Client: I have an antibody Fv designed against a PemK/MazF family toxin from a type II toxin-antitoxin system of Cyanophyceae.

The target sequence: MSDFPQQGTIYLAKALKQAGDTKKRPVLIVSVDIRNRYASTVLVVPFSSDIVASAGNPCRILVPAGTGGLEKDSVTMGDLITTVQKSYLERGPYGSIDSQLLQQVLQGVQIAMGIYE

The starting design: VH: DVQLQESGPSLVKPSQTLSLTCSVTGDSISLDSFSWIRKFPGNRLEYMGYVSYSGITYYNPSLKSRISITRDTSKNQYYLDLNSVTTEDTATYYCANVFEGYWGQGTLVTVSA VL: DIVLTQSPATLSVTPGNSVSLSCRASQSVYYKLHWYQQKSHESPRLLIKAADTLASGIPSRFSGSGSGTDFTLSINSVETEDFGMYFCQQLGQPPFTFGGGTKLEIK

Folding the sequences together gives this model.
């Protein structure tokens, strides 16, 4: 196991300060590893299991159950990319995704910032 | 209480299609993912595939195009079809929710001429 | 496919003694490993979820540990009802493969 959160890995994060949400939530580490090693924070994209609510949103990528250790069909929410303290990453890594899927997720983040290719 | 029950023929001839039904009670197949698993003589377990709560399927590449898993949410049932069977497909077949770890009783299917 | 190697294949123990069963994965499955018990003519029974979480209704003499590629199931003070087959299953990536099993038998 690496001694820092690596890009493309999935962690359970303590509640991301959402009102009434006490559940741990899977997050994907999307920041580059030089930042992940030395900074106190990482950039993450959270998952949601409400895949119907995300239909047609190009910022959000379907990740089927079983991929990355996920137990439910989920979407990455690139439009909800956020910074978290590494200390809020609980048990992990929970799983990982391959480089092709990571690139799709990053493209979703770019779309959320108005970068179209 | 969740219960899973396999049903179908106990004897199938080579080259035919093996068709099994899993009936689920105490859980909705629209809310969970369900798998097929088989146990060969000699205690080897093989993961065959699943259908997720949203209808996405996964099939073990070792079974290639021989396998199909479908469901009927109105009957709370999901199904296994395994085409072109041989005697090597003789096994006890289980339906299961592998993420939660609960299984049906299993049904022995023998493939012989 | 991720290969799970269980050792030993057979483990003989006198009731009251403690044992450890090993499961090794050919690549990291992180914490995504279940332990099952299967007695003759029965369905598998979940013992340990996600490497170390005791399943509902399972006695506390069972415990799991490990992560990545090396996993251990421990049974403190084995009871006569504990004899049977033990399997690990990985859920890190499909196909969700199984180990070959360890038979726990009376010495």
């Amino acid at each position: 196991m690496s001694d820092f959160p690596q890009q493309g890995t999935i962690y359970l994060a303590k509640a991301l300060k959402q009102a009434g949400d006490t559940k741990k939530r899977p997050v994907l580490i999307v920041s580059v590893d030089i930042r992940n090693r030395y900074a106190s924070t990482v950039l993450v994209v959270p998952f949601s299991s409400d895949i119907v609510a995300s239909a047609g949103n190009p910022c959000r990528i379907l990740v089927p159950a079983g991929t990355g250790g996920l137990e439910k069909d989920s979407v990455t929410m690139g439009d909800l990319i956020t910074t978290v303290q590494k200390s809020y990453l609980e048990r992990g890594p929970y799983g990982s995704i391959d480089s092709q899927l990571l690139q799709q997720v990053l493209q979703g983040v770019q779309i959320a910032m108005g970068i179209y290719e | 209480d969740v219960q899973l029950q396999e049903s179908g023929p106990s004897l199938v001839k080579p080259s035919q299609t093996l068709s099994l039904t899993c009936s689920v009670t105490g859980d909705s197949i629209s809310l969970d993912s369900f798998s097929w698993i088989r146990k060969f003589p000699g205690n080897r377990l093989e993961y065959m595939g699943y259908v997720s709560y949203s209808g996405i399927t996964y099939y073990n590449p070792s079974l290639k195009s021989r396998i199909s898993i479908t469901r009927d949410t109105s009957k709370n049932q999901y199904y296994l079809d395994l085409n072109s069977v041989t005697t090597e497909d003789t096994a006890t077949y289980y339906c299961a929710n592998v993420f939660e770890g609960y299984w049906g009783q299993g049904t022995l299917v023998t493939v012989s001429a | 496919d991720i290969v799970l190697t269980q050792s030993p294949a057979t483990l003989s123990v006198t009731p009251g003694n403690s044992v450890s069963l090993s499961c090794r994965a050919s690549q990291s499955v992180y914490y995504k490993l279940h332990w099952y018990q299967q007695k003759s003519h029965e369905s598998p029974r979940l013992l340990i979820k996600a490497a170390d979480t005791l399943a509902s209704g399972i006695p506390s003499r069972f415990s799991g540990s490990g992560s990545g590629t090396d996993f251990t199931l421990s049974i403190n003070s084995v009871e006569t009802e504990d004899f049977g087959m033990y399997f690990c299953q990985q859920l890190g990536q499909p196909p969700f493969t199984f180990g070959g099993g360890t038979k726990l038998e009376i010495k």

How does it sit?

Consultant: All the structures and binding outcomes here are computed, and no experiment supports them. Numbering is sequential along each chain. HC and LC mark the binder's heavy and light chains, and residues without either label are the target's.

The site is mostly loops. HC S52, HC Y53 and HC S54 gather around target D73, and HC Y50 hydrogen-bonds to the backbone of A65. Target E71 lies against HC F99 and forms a salt bridge with LC K32, with the like-charged HC E100 nearby. LC Y30 covers the stretch from P93 to S96, while LC Y31 and LC D52 meet R91.

Client: What does LC L91N do?

Consultant: It is predicted to be tolerated, with no real gain, so the parent sequence stays. Leucine and asparagine both only graze target G69 from CDR-L3, which may be why their polarity matters little. LC P94 picks up a contact with G66.

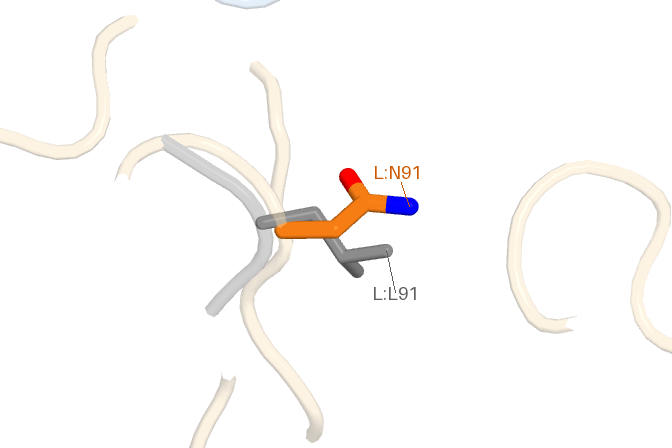
LC L91N, with the old side chain gray and the new one orange; target residues, blue in close-ups, are too distant to appear here. Dashes in these pictures mark polar contacts in a single prediction; some don't hold up in repeat predictions, and the text doesn't count them.

Client: And HC F99H?

Consultant: Predicted affinity falls sharply. The CDR-H3 phenylalanine rests against target E71, whereas the mutant cannot be placed reliably on the toxin. A smaller, more polar ring seems a poor replacement for that packing surface.

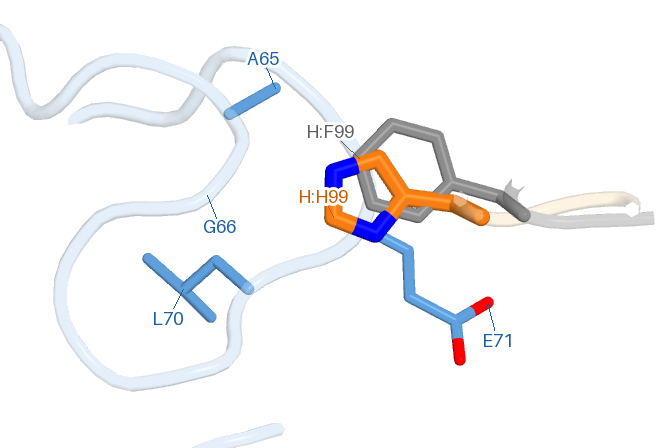
HC F99H beside target A65, G66, L70 and E71.

Client: How about HC S33V + HC Y53N?

Consultant: Predicted affinity rises, and this mutant becomes the parent sequence. In CDR-H1, serine brushes target A65, and valine brushes E71 as well. In CDR-H2, tyrosine lies against K72 and D73 and hydrogen-bonds to the backbones of S49 and D73, while asparagine only just reaches D73. These contacts don't explain the gain, and neither substitution can be credited alone.

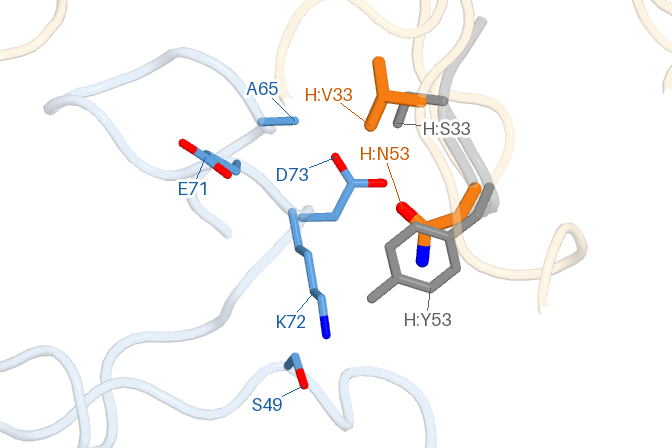
HC S33V + HC Y53N with target S49, A65 and E71 to D73.

Client: What happens with LC Y30A?

Consultant: The substitution is predicted to be damaging. This CDR-L1 tyrosine spreads over target M1, P93, Y94 and G95 and hydrogen-bonds to S96. Alanine keeps just a faint touch on P93. Glycine leaves a strand's backbone exposed, so the surface around G95 probably suits a broad, flat ring.

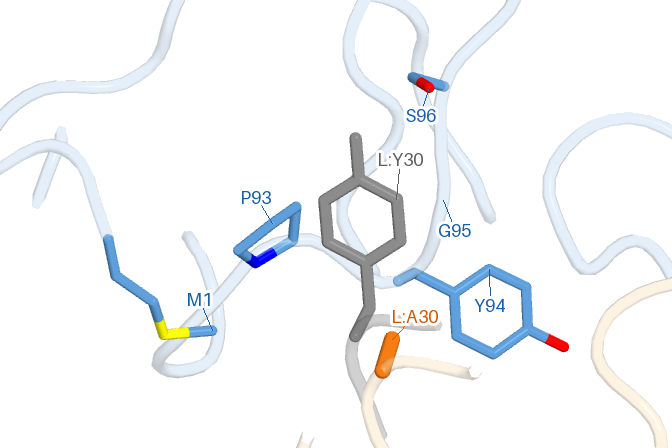
LC Y30A with target M1 and P93 to S96.

Client: And LC K32P?

Consultant: Predicted affinity falls steeply, and no dependable binding arrangement emerges. The lysine pairs with target E71, hydrogen-bonds to the G69 backbone and lies along G69 and Y94. Proline offers neither charge nor a hydrogen-bond donor, and it may also distort CDR-L1.

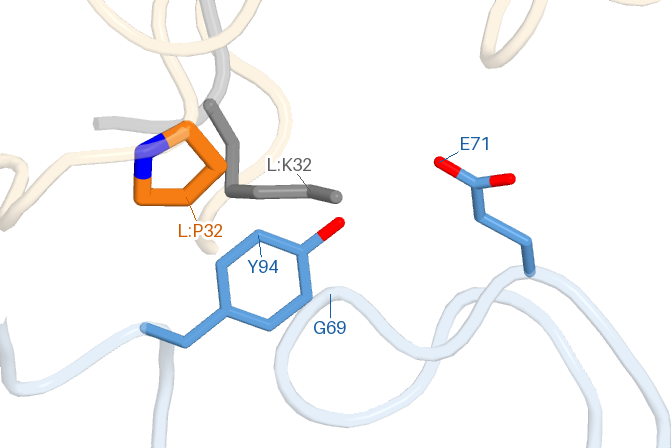
LC K32P near target G69, E71 and Y94.

Client: What about HC S54G + LC L91F?

Consultant: Together they are predicted to be damaging. Glycine keeps the backbone hydrogen bond to target D73 but loses the one from serine's hydroxyl. The phenylalanine skims E71 where leucine skims G69, and LC Y31 loses contact with M1. The missing hydroxyl is a plausible cause, though the bulkier ring could contribute.

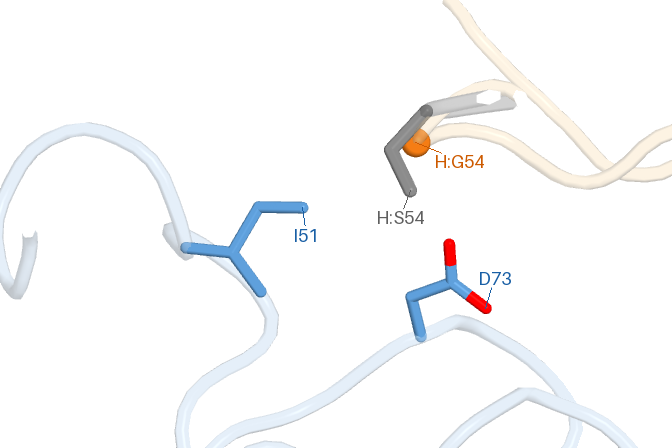
HC S54G with target I51 and D73.

Client: How does LC Y31W + LC D52R fare?

Consultant: There is a large fall in predicted affinity, with no trustworthy placement of the mutant. In the parent sequence, LC Y31 contacts target M1, R91 and G92, and LC D52 in CDR-L2 forms a salt bridge with R91. Arginine would turn that attraction into repulsion, and tryptophan might crowd the patch, but their effects aren't separated.

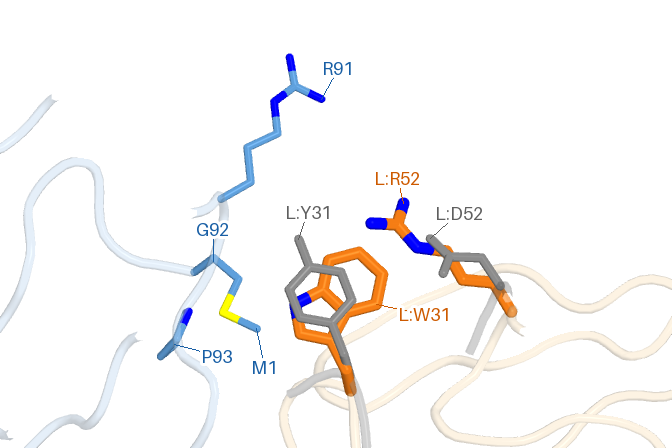
LC Y31W + LC D52R with target M1, R91, G92 and P93.

Client: And LC Y30D + LC P94V?

Consultant: This pair is predicted to be severely damaging. Aspartate only skirts target P93 to G95, without tyrosine's packing or its bond to S96, and valine gives up proline's contact with G66. The LC K32 salt bridge to E71 and the LC Y31 contact with M1 also go. The result fits a need for the tyrosine ring, although the proline may matter too.

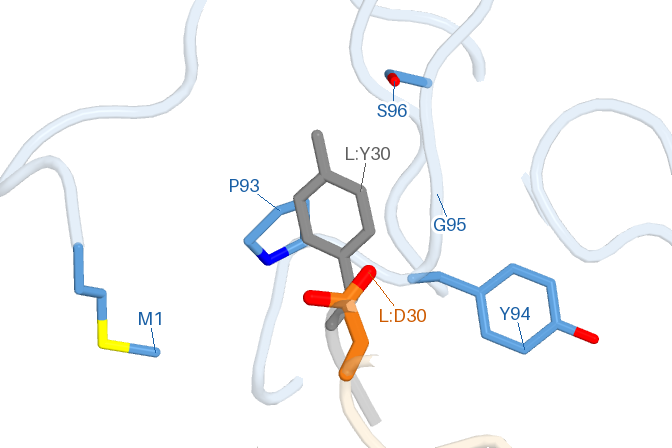
LC Y30D with target M1 and P93 to S96.

Client: What does LC G92Y do?

Consultant: It is predicted to be advantageous and joins the parent sequence. Glycine scarcely reaches target G66 and G69. Tyrosine extends from CDR-L3 onto G68, G69 and G95 and hydrogen-bonds to the S96 backbone. LC K32 gains packing against E71, while LC F96 leaves G66. The ring probably helps by spanning exposed backbone on two segments of the target.

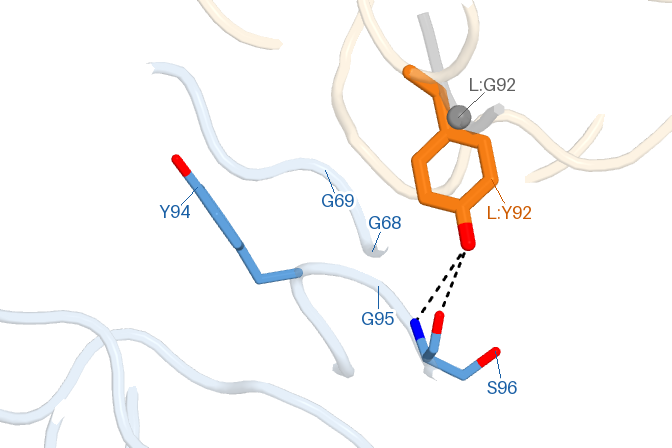
LC G92Y with target G68, G69 and Y94 to S96.

Client: How about HC L31I + LC Y92E?

Consultant: Predicted affinity falls a long way. Isoleucine loses the hydrogen bond that the leucine's backbone makes to target K72. Glutamate contacts G68 and bonds to the G69 and S96 backbones, but lacks the ring's packing on G69 and G95. Despite some new packing elsewhere, HC D32 loses its salt bridge to K72, and HC N53 loses the hold on K72 and D73 that it has in this parent sequence. Either substitution could be responsible.

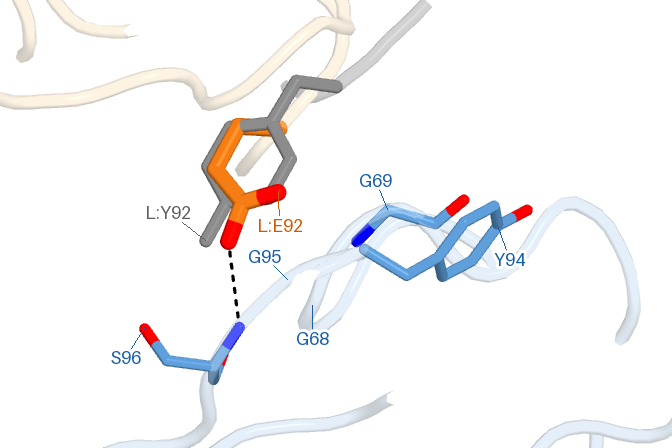
LC Y92E with target G68, G69 and Y94 to S96.

Client: And HC F99R?

Consultant: It is predicted to be very damaging. Arginine lies against target E71 as phenylalanine does, and even adds a salt bridge. However, it also brings positive charge up against K72, whose salt bridge with HC D32 disappears. Taken with the histidine mutant, this suggests that the position prefers a nonpolar ring despite the neighboring acid.

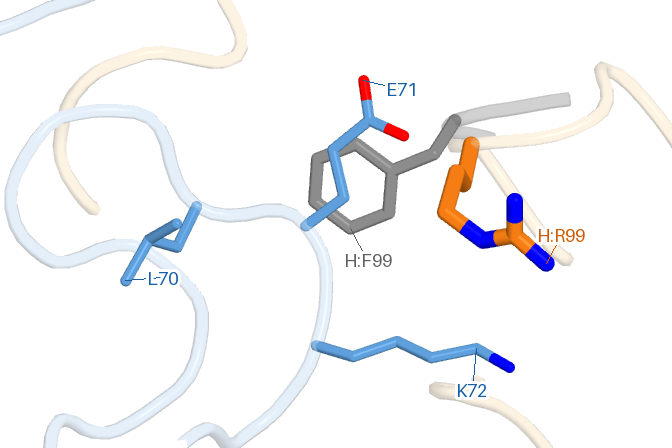
HC F99R beside target L70, E71 and K72.

Client: What comes of HC N53S?

Consultant: Predicted affinity falls. The asparagine now nestles against target K72 and D73 and hydrogen-bonds to the D73 backbone. Serine hardly meets D73, and the backbone bond from HC L31 to K72 is lost too. Serine is polar, but apparently too short.

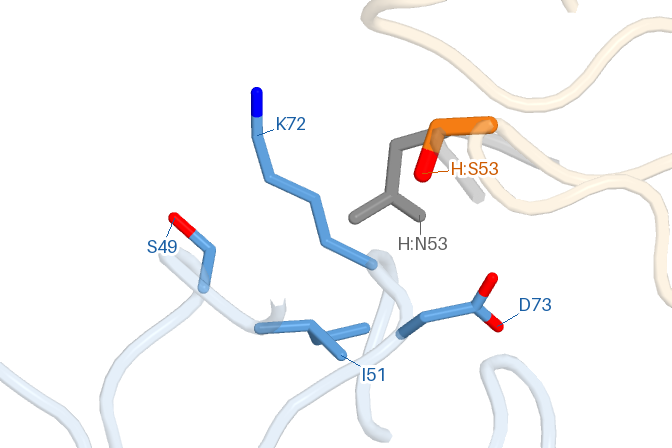
HC N53S with target S49, I51, K72 and D73.

Client: What about HC V33R?

Consultant: The mutant's predicted affinity falls drastically. Valine sits in light contact with target A65, E71 and K72, while arginine yields no convincing complex. Serine and valine both fit here, so a long, charged side chain may lack room or be repelled by K72.

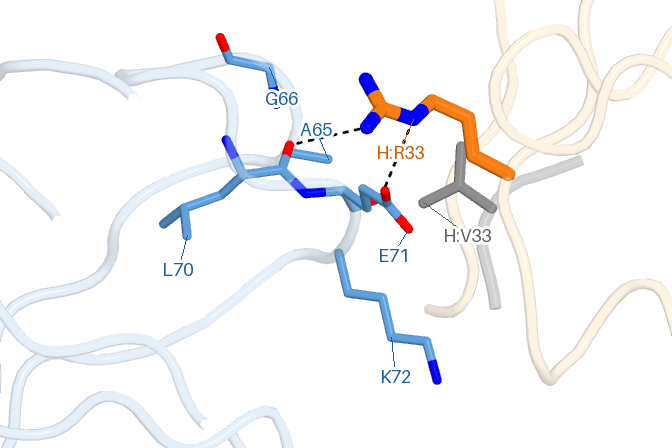
HC V33R with target A65, G66 and L70 to K72.

Client: And HC S52H + HC E100R?

Consultant: The combination is predicted to be highly damaging, and how it would sit is uncertain. HC S52 hydrogen-bonds to target D73, where histidine may be too bulky. Reversing the charge of HC E100 near E71 looks attractive on paper, but this pair can't show whether it helps or harms by itself.

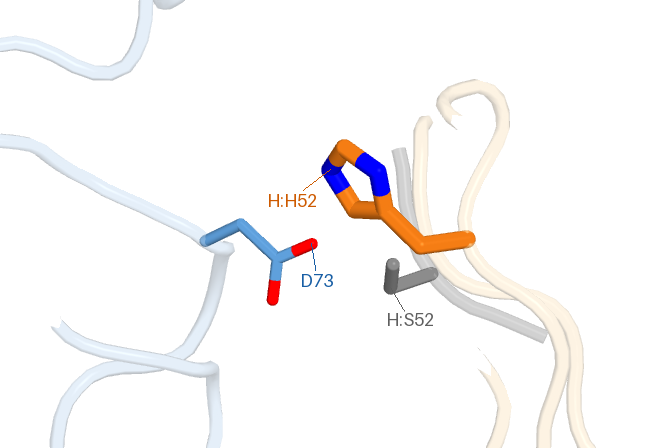
HC S52H, overlaid on the pose of the parent sequence, with target D73.

Client: How does HC I56G + LC Y31V turn out?

Consultant: Predicted affinity holds about level, and the parent sequence is kept. Isoleucine and glycine both make only marginal contact with target D73. Valine loses tyrosine's packing on R91, and the LC A50 backbone bond to R91 goes too, while HC S54 gains packing on D73. Both replaced side chains appear dispensable, at least in this combination.

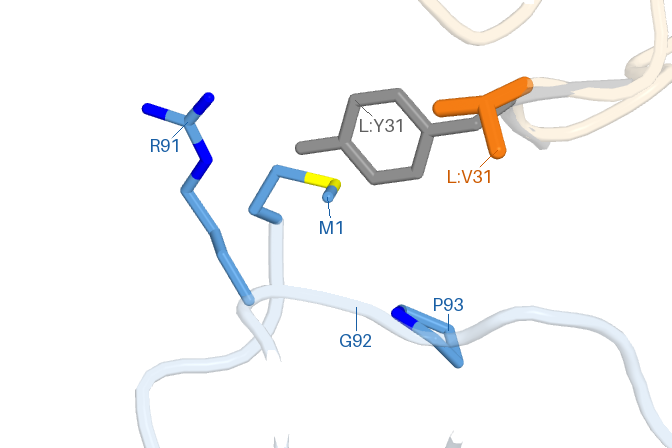
LC Y31V with target M1, R91, G92 and P93.

Client: What does LC K32W do?

Consultant: Predicted affinity falls heavily. Lysine lies against target G69, E71 and Y94, with hydrogen bonds to Y94 and the G69 backbone and a salt bridge to E71. Tryptophan, like proline, gives no credible bound model. The site seems to need a slender side chain with a positive tip.

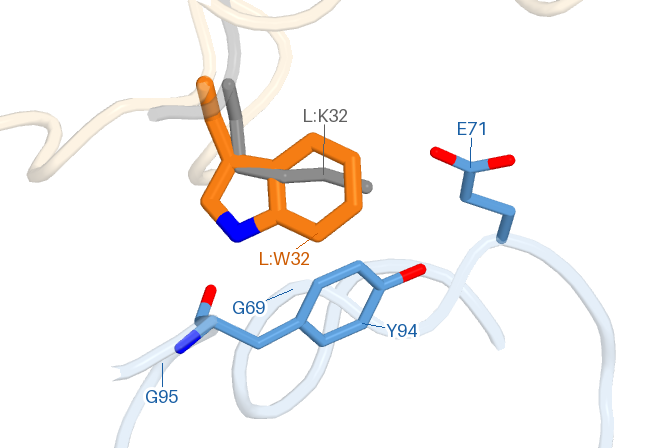
LC K32W, overlaid on the pose of the parent sequence, with target G69, E71, Y94 and G95.

Client: Which design comes out best overall?

Consultant: The one carrying HC S33V + HC Y53N + LC G92Y. Its predicted affinity is far above the starting design's, and its interface is modelled with confidence.

Its sequence: VH: DVQLQESGPSLVKPSQTLSLTCSVTGDSISLDVFSWIRKFPGNRLEYMGYVSNSGITYYNPSLKSRISITRDTSKNQYYLDLNSVTTEDTATYYCANVFEGYWGQGTLVTVSA VL: DIVLTQSPATLSVTPGNSVSLSCRASQSVYYKLHWYQQKSHESPRLLIKAADTLASGIPSRFSGSGSGTDFTLSINSVETEDFGMYFCQQLYQPPFTFGGGTKLEIK

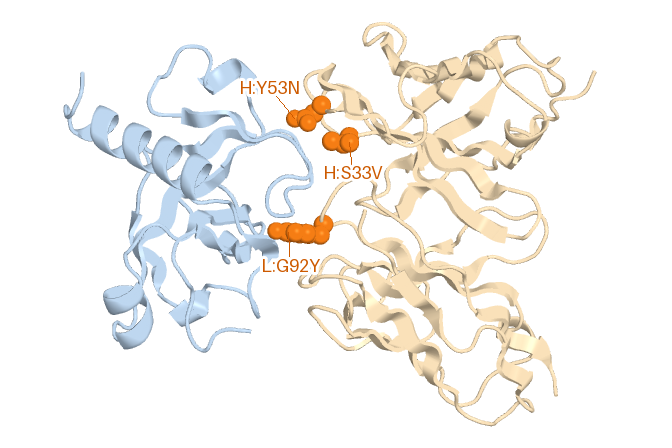
The whole final complex, with the target pale blue, the binder pale orange and the side chains that differ from the start as orange spheres.

Client: So what does this target want from a binder?

Consultant: The predictions favor aromatic rings over its glycine-rich surface, with LC Y30 and LC Y92 each also hydrogen-bonding to S96. At target E71, they favor the positive charge of LC K32 and the nonpolar ring of HC F99. Around D73, they favor the compact polar side chains of HC S52, HC N53 and HC S54, with a small residue such as HC V33 nearby. The acids HC D32 and LC D52 pair with K72 and R91, though neither is changed on its own.

HC I56 and LC Y31 seem to allow smaller residues, and LC L91 accepts asparagine. The predictions argue against removing the rings over the glycine-rich surface, replacing LC K32, shortening HC N53, or placing arginine near target K72, even when it gains a salt bridge to E71.